# Mutating a minibinder against a glucosaminidase domain-containing protein

A serine near the end of a helix distinguished this site on a Sphingobacteriaceae glucosaminidase domain-containing protein: it hydrogen-bonded with both an arginine and a strand backbone of the starting 68-residue minibinder. All structures and binding outcomes here were computed, not measured.

Target sequence: MKKYAYHLLVLSLGYGIGFAYNAKGLFSVKEQKEKQQENSPDEFSEEALVALMRELKIKYPDVALSQARLETGNFTSAIFKENNNLFGMKMAELRPSSAIGINRGHASYSNWKESVVDYALFQSFIISRLKTVSKAAYRQHIQKYYSETSDYLVRIDRVGVNGNDAIFKPKM

Starting binder: MDAAVELVERAAAGMPGARLSLRRVRDEDSPDPDDTLLVVTFRRDGDDDPFGLVVDADAEPPVREAAR

Predicted starting complex, target first:
């Protein structure tokens, strides 16, 4: 049992009261404005996500994309839509973070790109502590610590992609 | 701005006063045995939990070559 206790500490505060407060329709008005925007460089797409991961030099982008698909329910979850949180991450306590707050017990970001920055910081935190730096070692780490379920890798592989997918082909 | 520089700046902002050091680690997935990842380590005095940022697999040695 490892000491990544930071996700345990976040849940103890009065977020239950804040949860009801966040149920106001304040954000629903903004959701309607983005649906007709065309050719926006800040608009989310899987292609934009992969491009940003490449720019940030995120290792194992097939793992990262597979996690994003799982954690957001293929980009439909309230955590994604309300927090801009692509990876289901909690507020970090042991590393630098790009999060601006906590909502629904999860980290909240100014935009989806900031959650990718936070994933890059998270991944660096892990990789710099691995005894052997490899995709296999990274996958074993997230299996053990990213989710409390014993089948995390099975779940991301079921809904995700691998490194041979056309989405990872360089376009330049 | 280079994305690696941006990440260094983001990490530094979260760790004020940290001293930086560099190390390289082997990338076991690379077919080239000489391929390494550059790790920038941020350590504050008395901190036994430094943060390591992986910035670039093909970065050149960072040394102070401009001293001449």
């Amino acid at each position: 049992m490892k000491k990544y206790a930071y996700h345990l500490l976040v849940l103890s505060l009065g977020y239950g009261i804040g949860f009801a407060y966040n149920a106001k329709g304040l954000f629903s008005v903004k959701e309607q404005k983005e649906k007709q925007q065309e050719n926006s460089p800040d608009e989310f797409s899987e292609e934009a996500l992969v491009a940003l991961m490449r720019e940030l030099k995120i290792k194992y982008p097939d793992v990262a994309l597979s996690q994003a698909r799982l954690e957001t329910g293929n980009f439909t979850s309230a955590i994604f839509k309300e927090n801009n949180n692509l990876f289901g991450m909690k507020m970090a306590e042991l590393r630098p973070s790009s999060a601006i707050g906590i909502n629904r017990g999860h980290a909240s970001y100014s935009n989806w790109k900031e959650s990718v920055v936070d994933y890059a910081l998270f991944q660096s935190f892990i990789i710099s502590r691995l005894k052997t730096v490899s995709k296999a070692a990274y996958r074993q780490h997230i299996q053990k610590y990213y989710s409390e379920t014993s089948d995390y890798l099975v779940r991301i592989d079921r809904v995700g992609v691998n490194g041979n997918d056309a989405i990872f082909k360089p376009k330049m | 701005m280079d994305a690696a520089v941006e990440l260094v700046e983001r990490a530094a902002a979260g760790m004020p006063g940290a001293r930086l050091s560099l190390r390289r680690v082997r990338d076991e997935d690379s077919p080239d045995p000489d391929d390494t990842l550059l790790v920038v380590t941020f350590r504050r005095d008395g901190d036994d939990d430094p943060f390591g940022l992986v910035v670039d697999a093909d970065a050149e040695p960072p040394v102070r070559e401009a001293a001449r």

That serine was target S128. Each candidate carried mutations to the current lead, initially the starting binder.

## L7->F and R10->K

When L7->F and R10->K were introduced, the predicted complex was much weaker. In the binder's first helix, L7 had rested against target L56 and A120, while R10 formed a salt bridge with target E114 and touched V117. The candidate had no reliable pose; either extra bulk or a disturbed salt bridge might have been responsible.

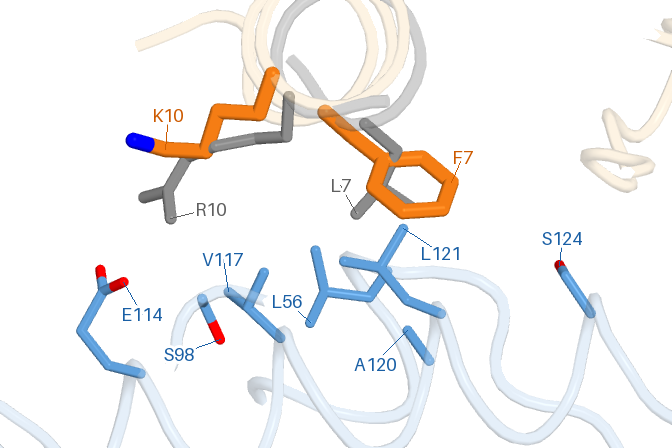
L7->F and R10->K on the earlier pose, with old side chains gray, new ones orange, and target residues including L56, E114 and A120 blue. Dashes in these pictures mark polar contacts in a single prediction; the text goes by what most predictions agree on, which may be fewer bonds.

## M15->F

Variant M15->F had far lower predicted affinity than the current lead. The loop methionine had leaned on target P96, and the candidate could not be placed confidently. A rigid ring perhaps fitted less easily than a flexible chain.

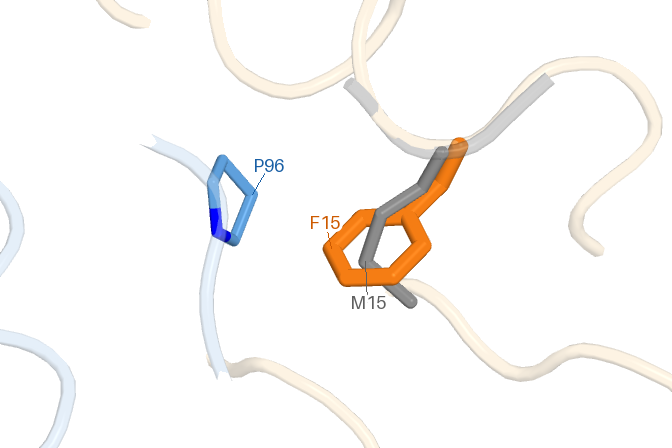
M15->F on the earlier pose, with target P96.

## F51->Y and L53->H

The complex bearing F51->Y and L53->H was modelled as much looser. On the binder's third strand, F51 had nestled among target R95, P96, L121 and F125, while L53 grazed target L121 and S124. No dependable pose emerged, possibly because polar groups suited this largely hydrophobic patch poorly.

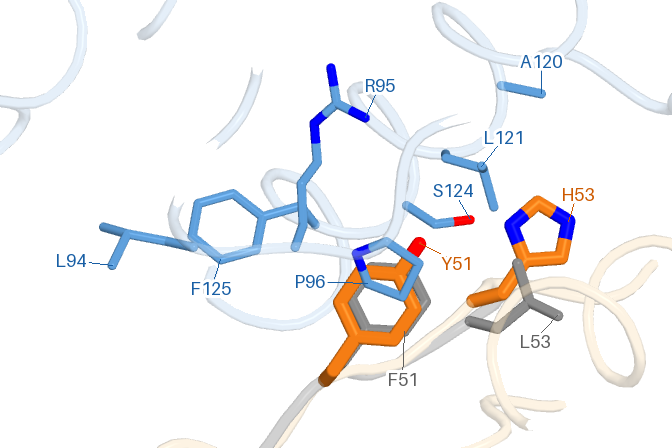
F51->Y and L53->H on the earlier pose, with target P96, L121, S124 and F125.

## F51->M

The F51->M change was predicted to hurt binding badly. Methionine kept the position hydrophobic, yet the pose became uncertain, suggesting that the patch around target P96 and F125 needed phenylalanine's broad, flat shape too.

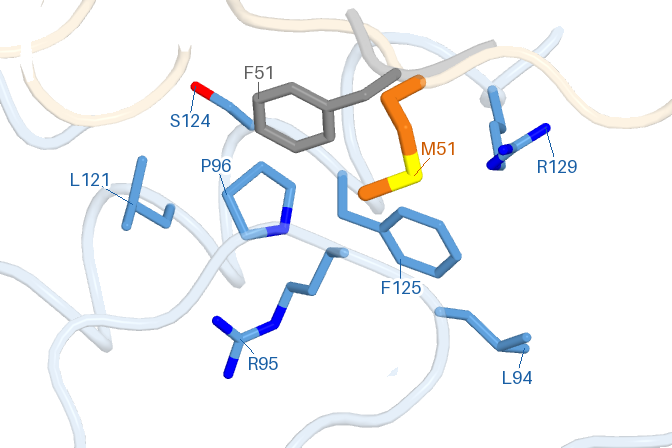
F51->M on the earlier pose, with target R95, P96, L121 and F125.

## G52->S

With G52->S, the computed complex was far weaker. The backbone of this third-strand glycine had hydrogen-bonded to target S128. The candidate found no convincing placement; even a small side chain may have obstructed that close approach.

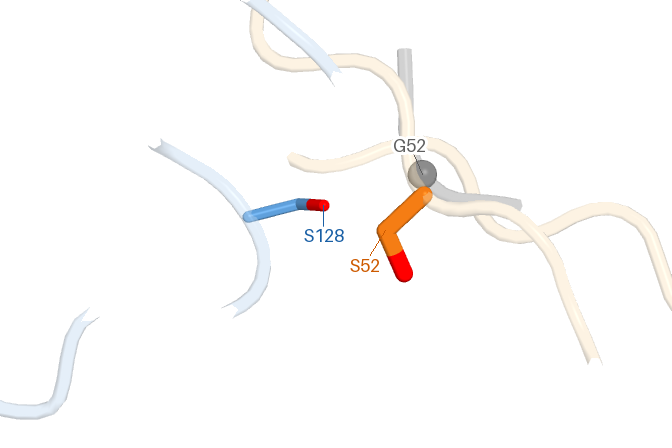
G52->S on the earlier pose, with target S128.

## L7->D and D58->Q

Predicted affinity was much lower for L7->D with D58->Q. D58, in the binder's second helix, had only brushed target K57, whereas L7 had lain against target L56 and A120. Charge on that nonpolar surface was a plausible cause, but the paired mutations and uncertain pose left this open.

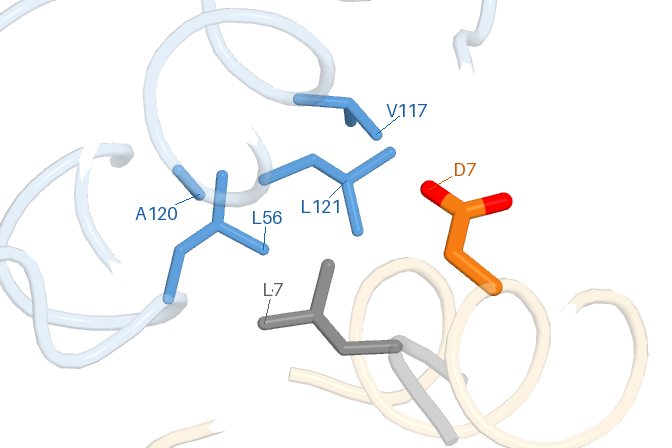
L7->D with target L56, V117, A120 and L121.

## V25->L

The complex bearing V25->L was predicted to be tighter. On the binder's first strand, valine had scarcely reached target V133; leucine packed against it, and the pose shifted. The longer hydrophobic side chain probably closed a gap. This candidate became the current lead.

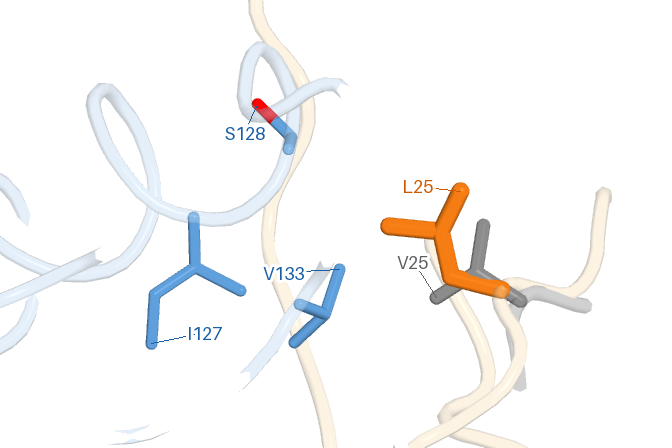
V25->L with target I127, S128 and V133, the old binder overlaid on the new pose.

## M15->F and R26->P

Together, M15->F and R26->P severely hurt predicted binding. Binder M15 had contacted target P96, and binder R26 had skimmed target V133. No trustworthy pose remained. M15->F had already done poorly alone, so the proline's share was unclear.

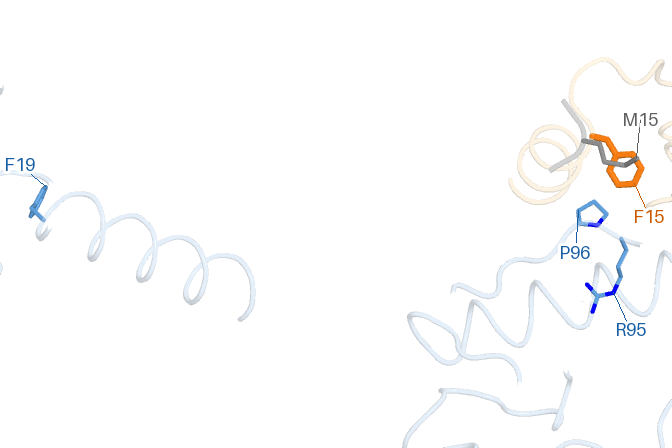
M15->F with target F19, R95 and P96.

## D2->S and D49->E

When D2->S and D49->E were introduced, the modelled complex was much weaker. In the current lead, D2 had no lasting target contact, while loop residue D49 formed a salt bridge with target R129. The candidate's placement was unreliable, and neither mutation could be singled out.

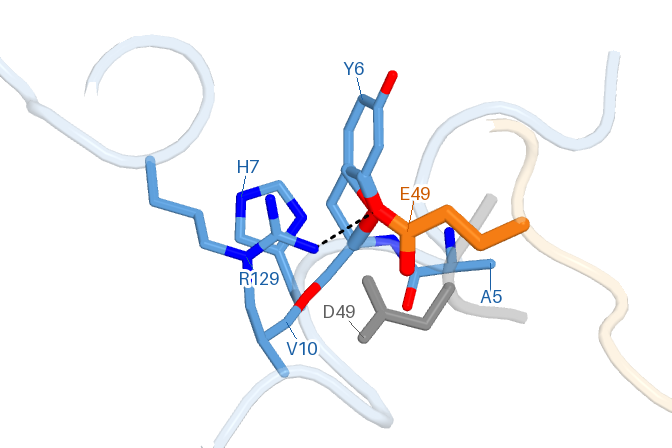
D49->E with target A5, Y6, H7, V10 and R129.

## L7->V and D49->N

The candidate with L7->V and D49->N had far lower computed affinity. Its pose was unresolved. Valine shortened the side chain facing target L56 and A120, and asparagine removed the charge paired with target R129; either could have mattered.

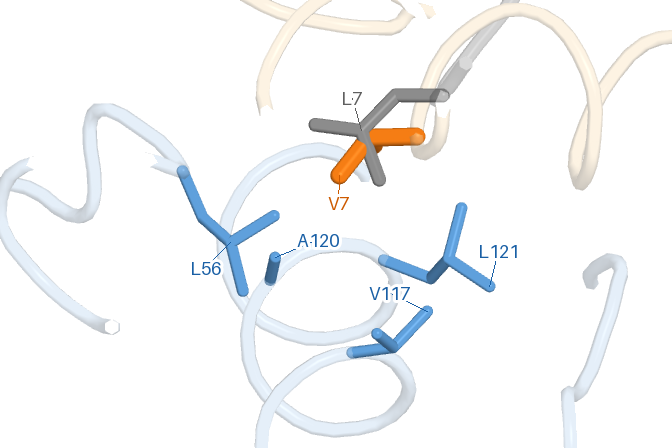
L7->V with target L56, V117, A120 and L121.

## R26->P

The complex bearing R26->P alone was predicted to be looser. Where arginine had hardly met target V133, proline made a backbone hydrogen bond with it and contacted target T132. In the shifted pose, binder D29 gained contacts with target Y60 and binder L37 with target V133, while binder E28 lost its packing on V133. These mostly added contacts did not explain the decline; proline may have strained the first strand.

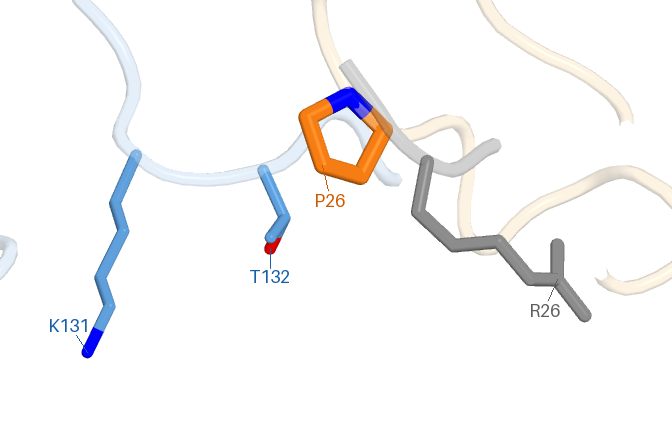
R26->P with target K131 and T132.

## A3->N

The A3->N change greatly hurt modelled binding. This first-helix alanine had sat against target E55 and L56. The candidate lacked a credible pose, perhaps because a larger, polar side chain fitted poorly or destabilized the helix.

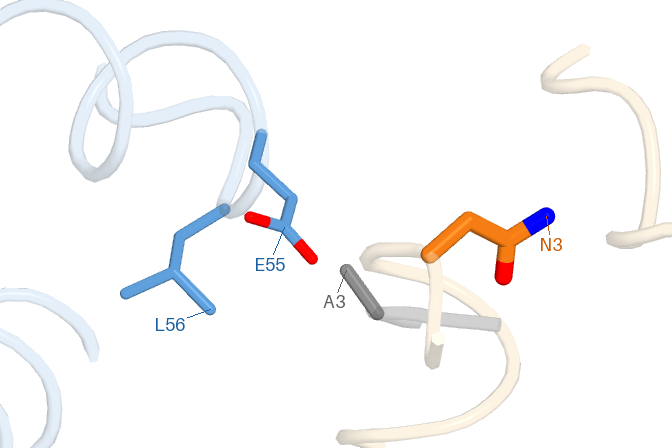
A3->N on the earlier pose, with target E55 and L56.

## L25->E

With L25->E, the predicted complex was far weaker. Leucine had packed against target V133, and glutamate yielded no reliable placement. A negative charge apparently suited this spot poorly.

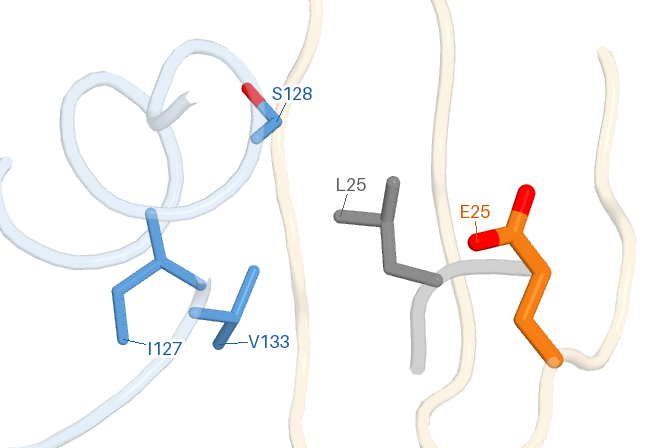
L25->E on the earlier pose, with target I127, S128 and V133.

## T41->D and D49->E

Predicted affinity was higher for T41->D with D49->E. Position 41, on the binder's second strand, had no stable target contact before or after, and position 49 traded its salt bridge with target R129 for packing. As the pose shifted, binder R10 regained contact with target V117 and binder A3 lost target E55. The contacts offered no clear explanation. Both mutations entered the current lead.

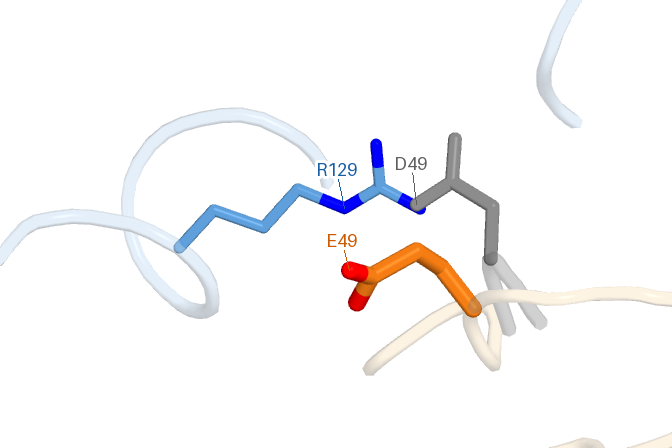
D49->E with target R129, the old binder overlaid on the new pose.

## D27->F

The complex bearing D27->F was computed to be much looser. The loop aspartate had formed a salt bridge with target K59, which phenylalanine could not replace. Losing that pairing may explain why no convincing pose remained.

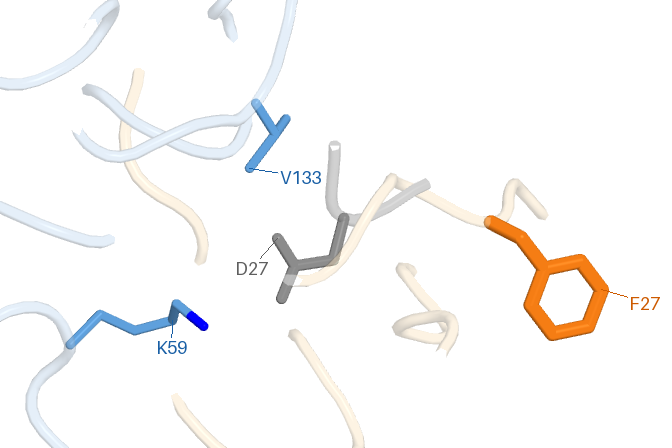
D27->F on the earlier pose, with target K59 and V133.

## L22->F and L25->R

The L22->F and L25->R changes helped predicted binding. Binder L25 had packed against target S128 and V133. In a shifted pose, R25 kept the V133 contact and hydrogen-bonded to the backbone of target I127, S128, L130 and K131.

The end of a helix exposes carbonyl oxygens, which could explain why arginine suited this spot and glutamate had not, while arginine's long stem could pack much like leucine. Binder position 22 made no steady contact either way, but its contribution could not be excluded. Both mutations joined the current lead.

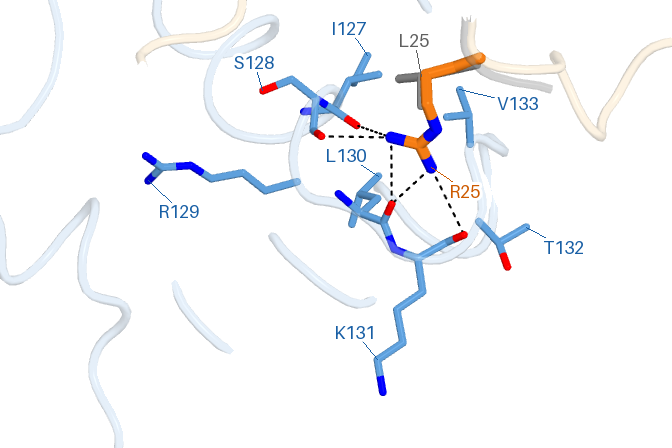
L25->R with target I127, S128, L130, K131 and V133.

## D2->S and R26->P

When D2->S and R26->P were introduced, the predicted complex was much weaker. Binder position 2 still lacked steady contact, and position 26 still only grazed target V133. Binder D29 gained a salt bridge with target K59 and contacts with target Y60, while binder F51 lost target S124. These changes did not account for so large a drop.

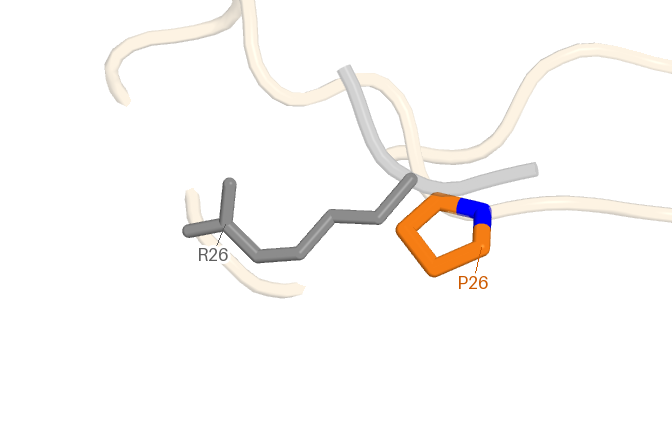
R26->P, with no target residue close enough to draw.

## L53->I

Variant L53->I had far lower predicted affinity. Both side chains only brushed target L121 and S124, but binder F51 lost its packing on target S124 and binder G52 its backbone hydrogen bond to target S128. Isoleucine's branch near the backbone may have nudged the third strand out of position.

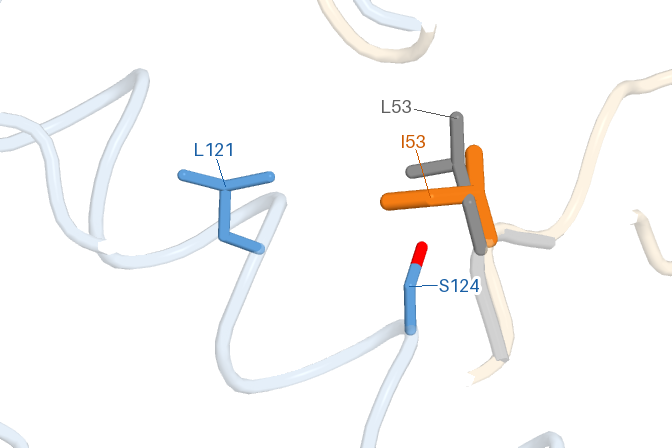
L53->I with target L121 and S124.

## The resulting design

The best design carried L22->F, V25->R (by way of leucine), T41->D and D49->E. It was predicted to bind far better than the start, with a confidently modelled interface.

Final binder: MDAAVELVERAAAGMPGARLSFRRRRDEDSPDPDDTLLVVDFRRDGDDEPFGLVVDADAEPPVREAAR

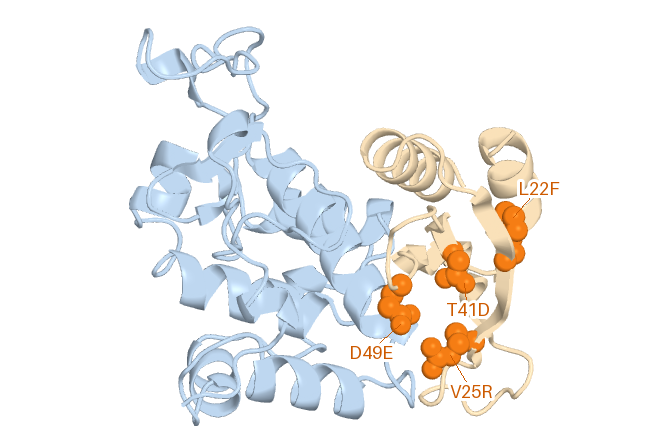
The final complex, with the target pale blue, the binder pale orange, and side chains differing from the start as orange spheres.

## What this target wanted

The predictions favored an undisturbed third strand on the binder: F51 in the patch around target P96, L121 and F125, with the backbones of G52 and V54 bonded to target S128 and S124, respectively. They also favored small A3, aliphatic L7 and flexible M15. Binder R10, D27 and D56 supplied charges opposite target E114, K59 and K57. At binder position 25, the models preferred a side chain long enough to reach target V133; the best design had arginine there, introduced alongside F22, bonding to the target's backbone.

The predictions disfavored glutamate at binder position 25, proline at 26, phenylalanine at 15 or 27, asparagine at 3, and even conservative substitutions at 51 through 53.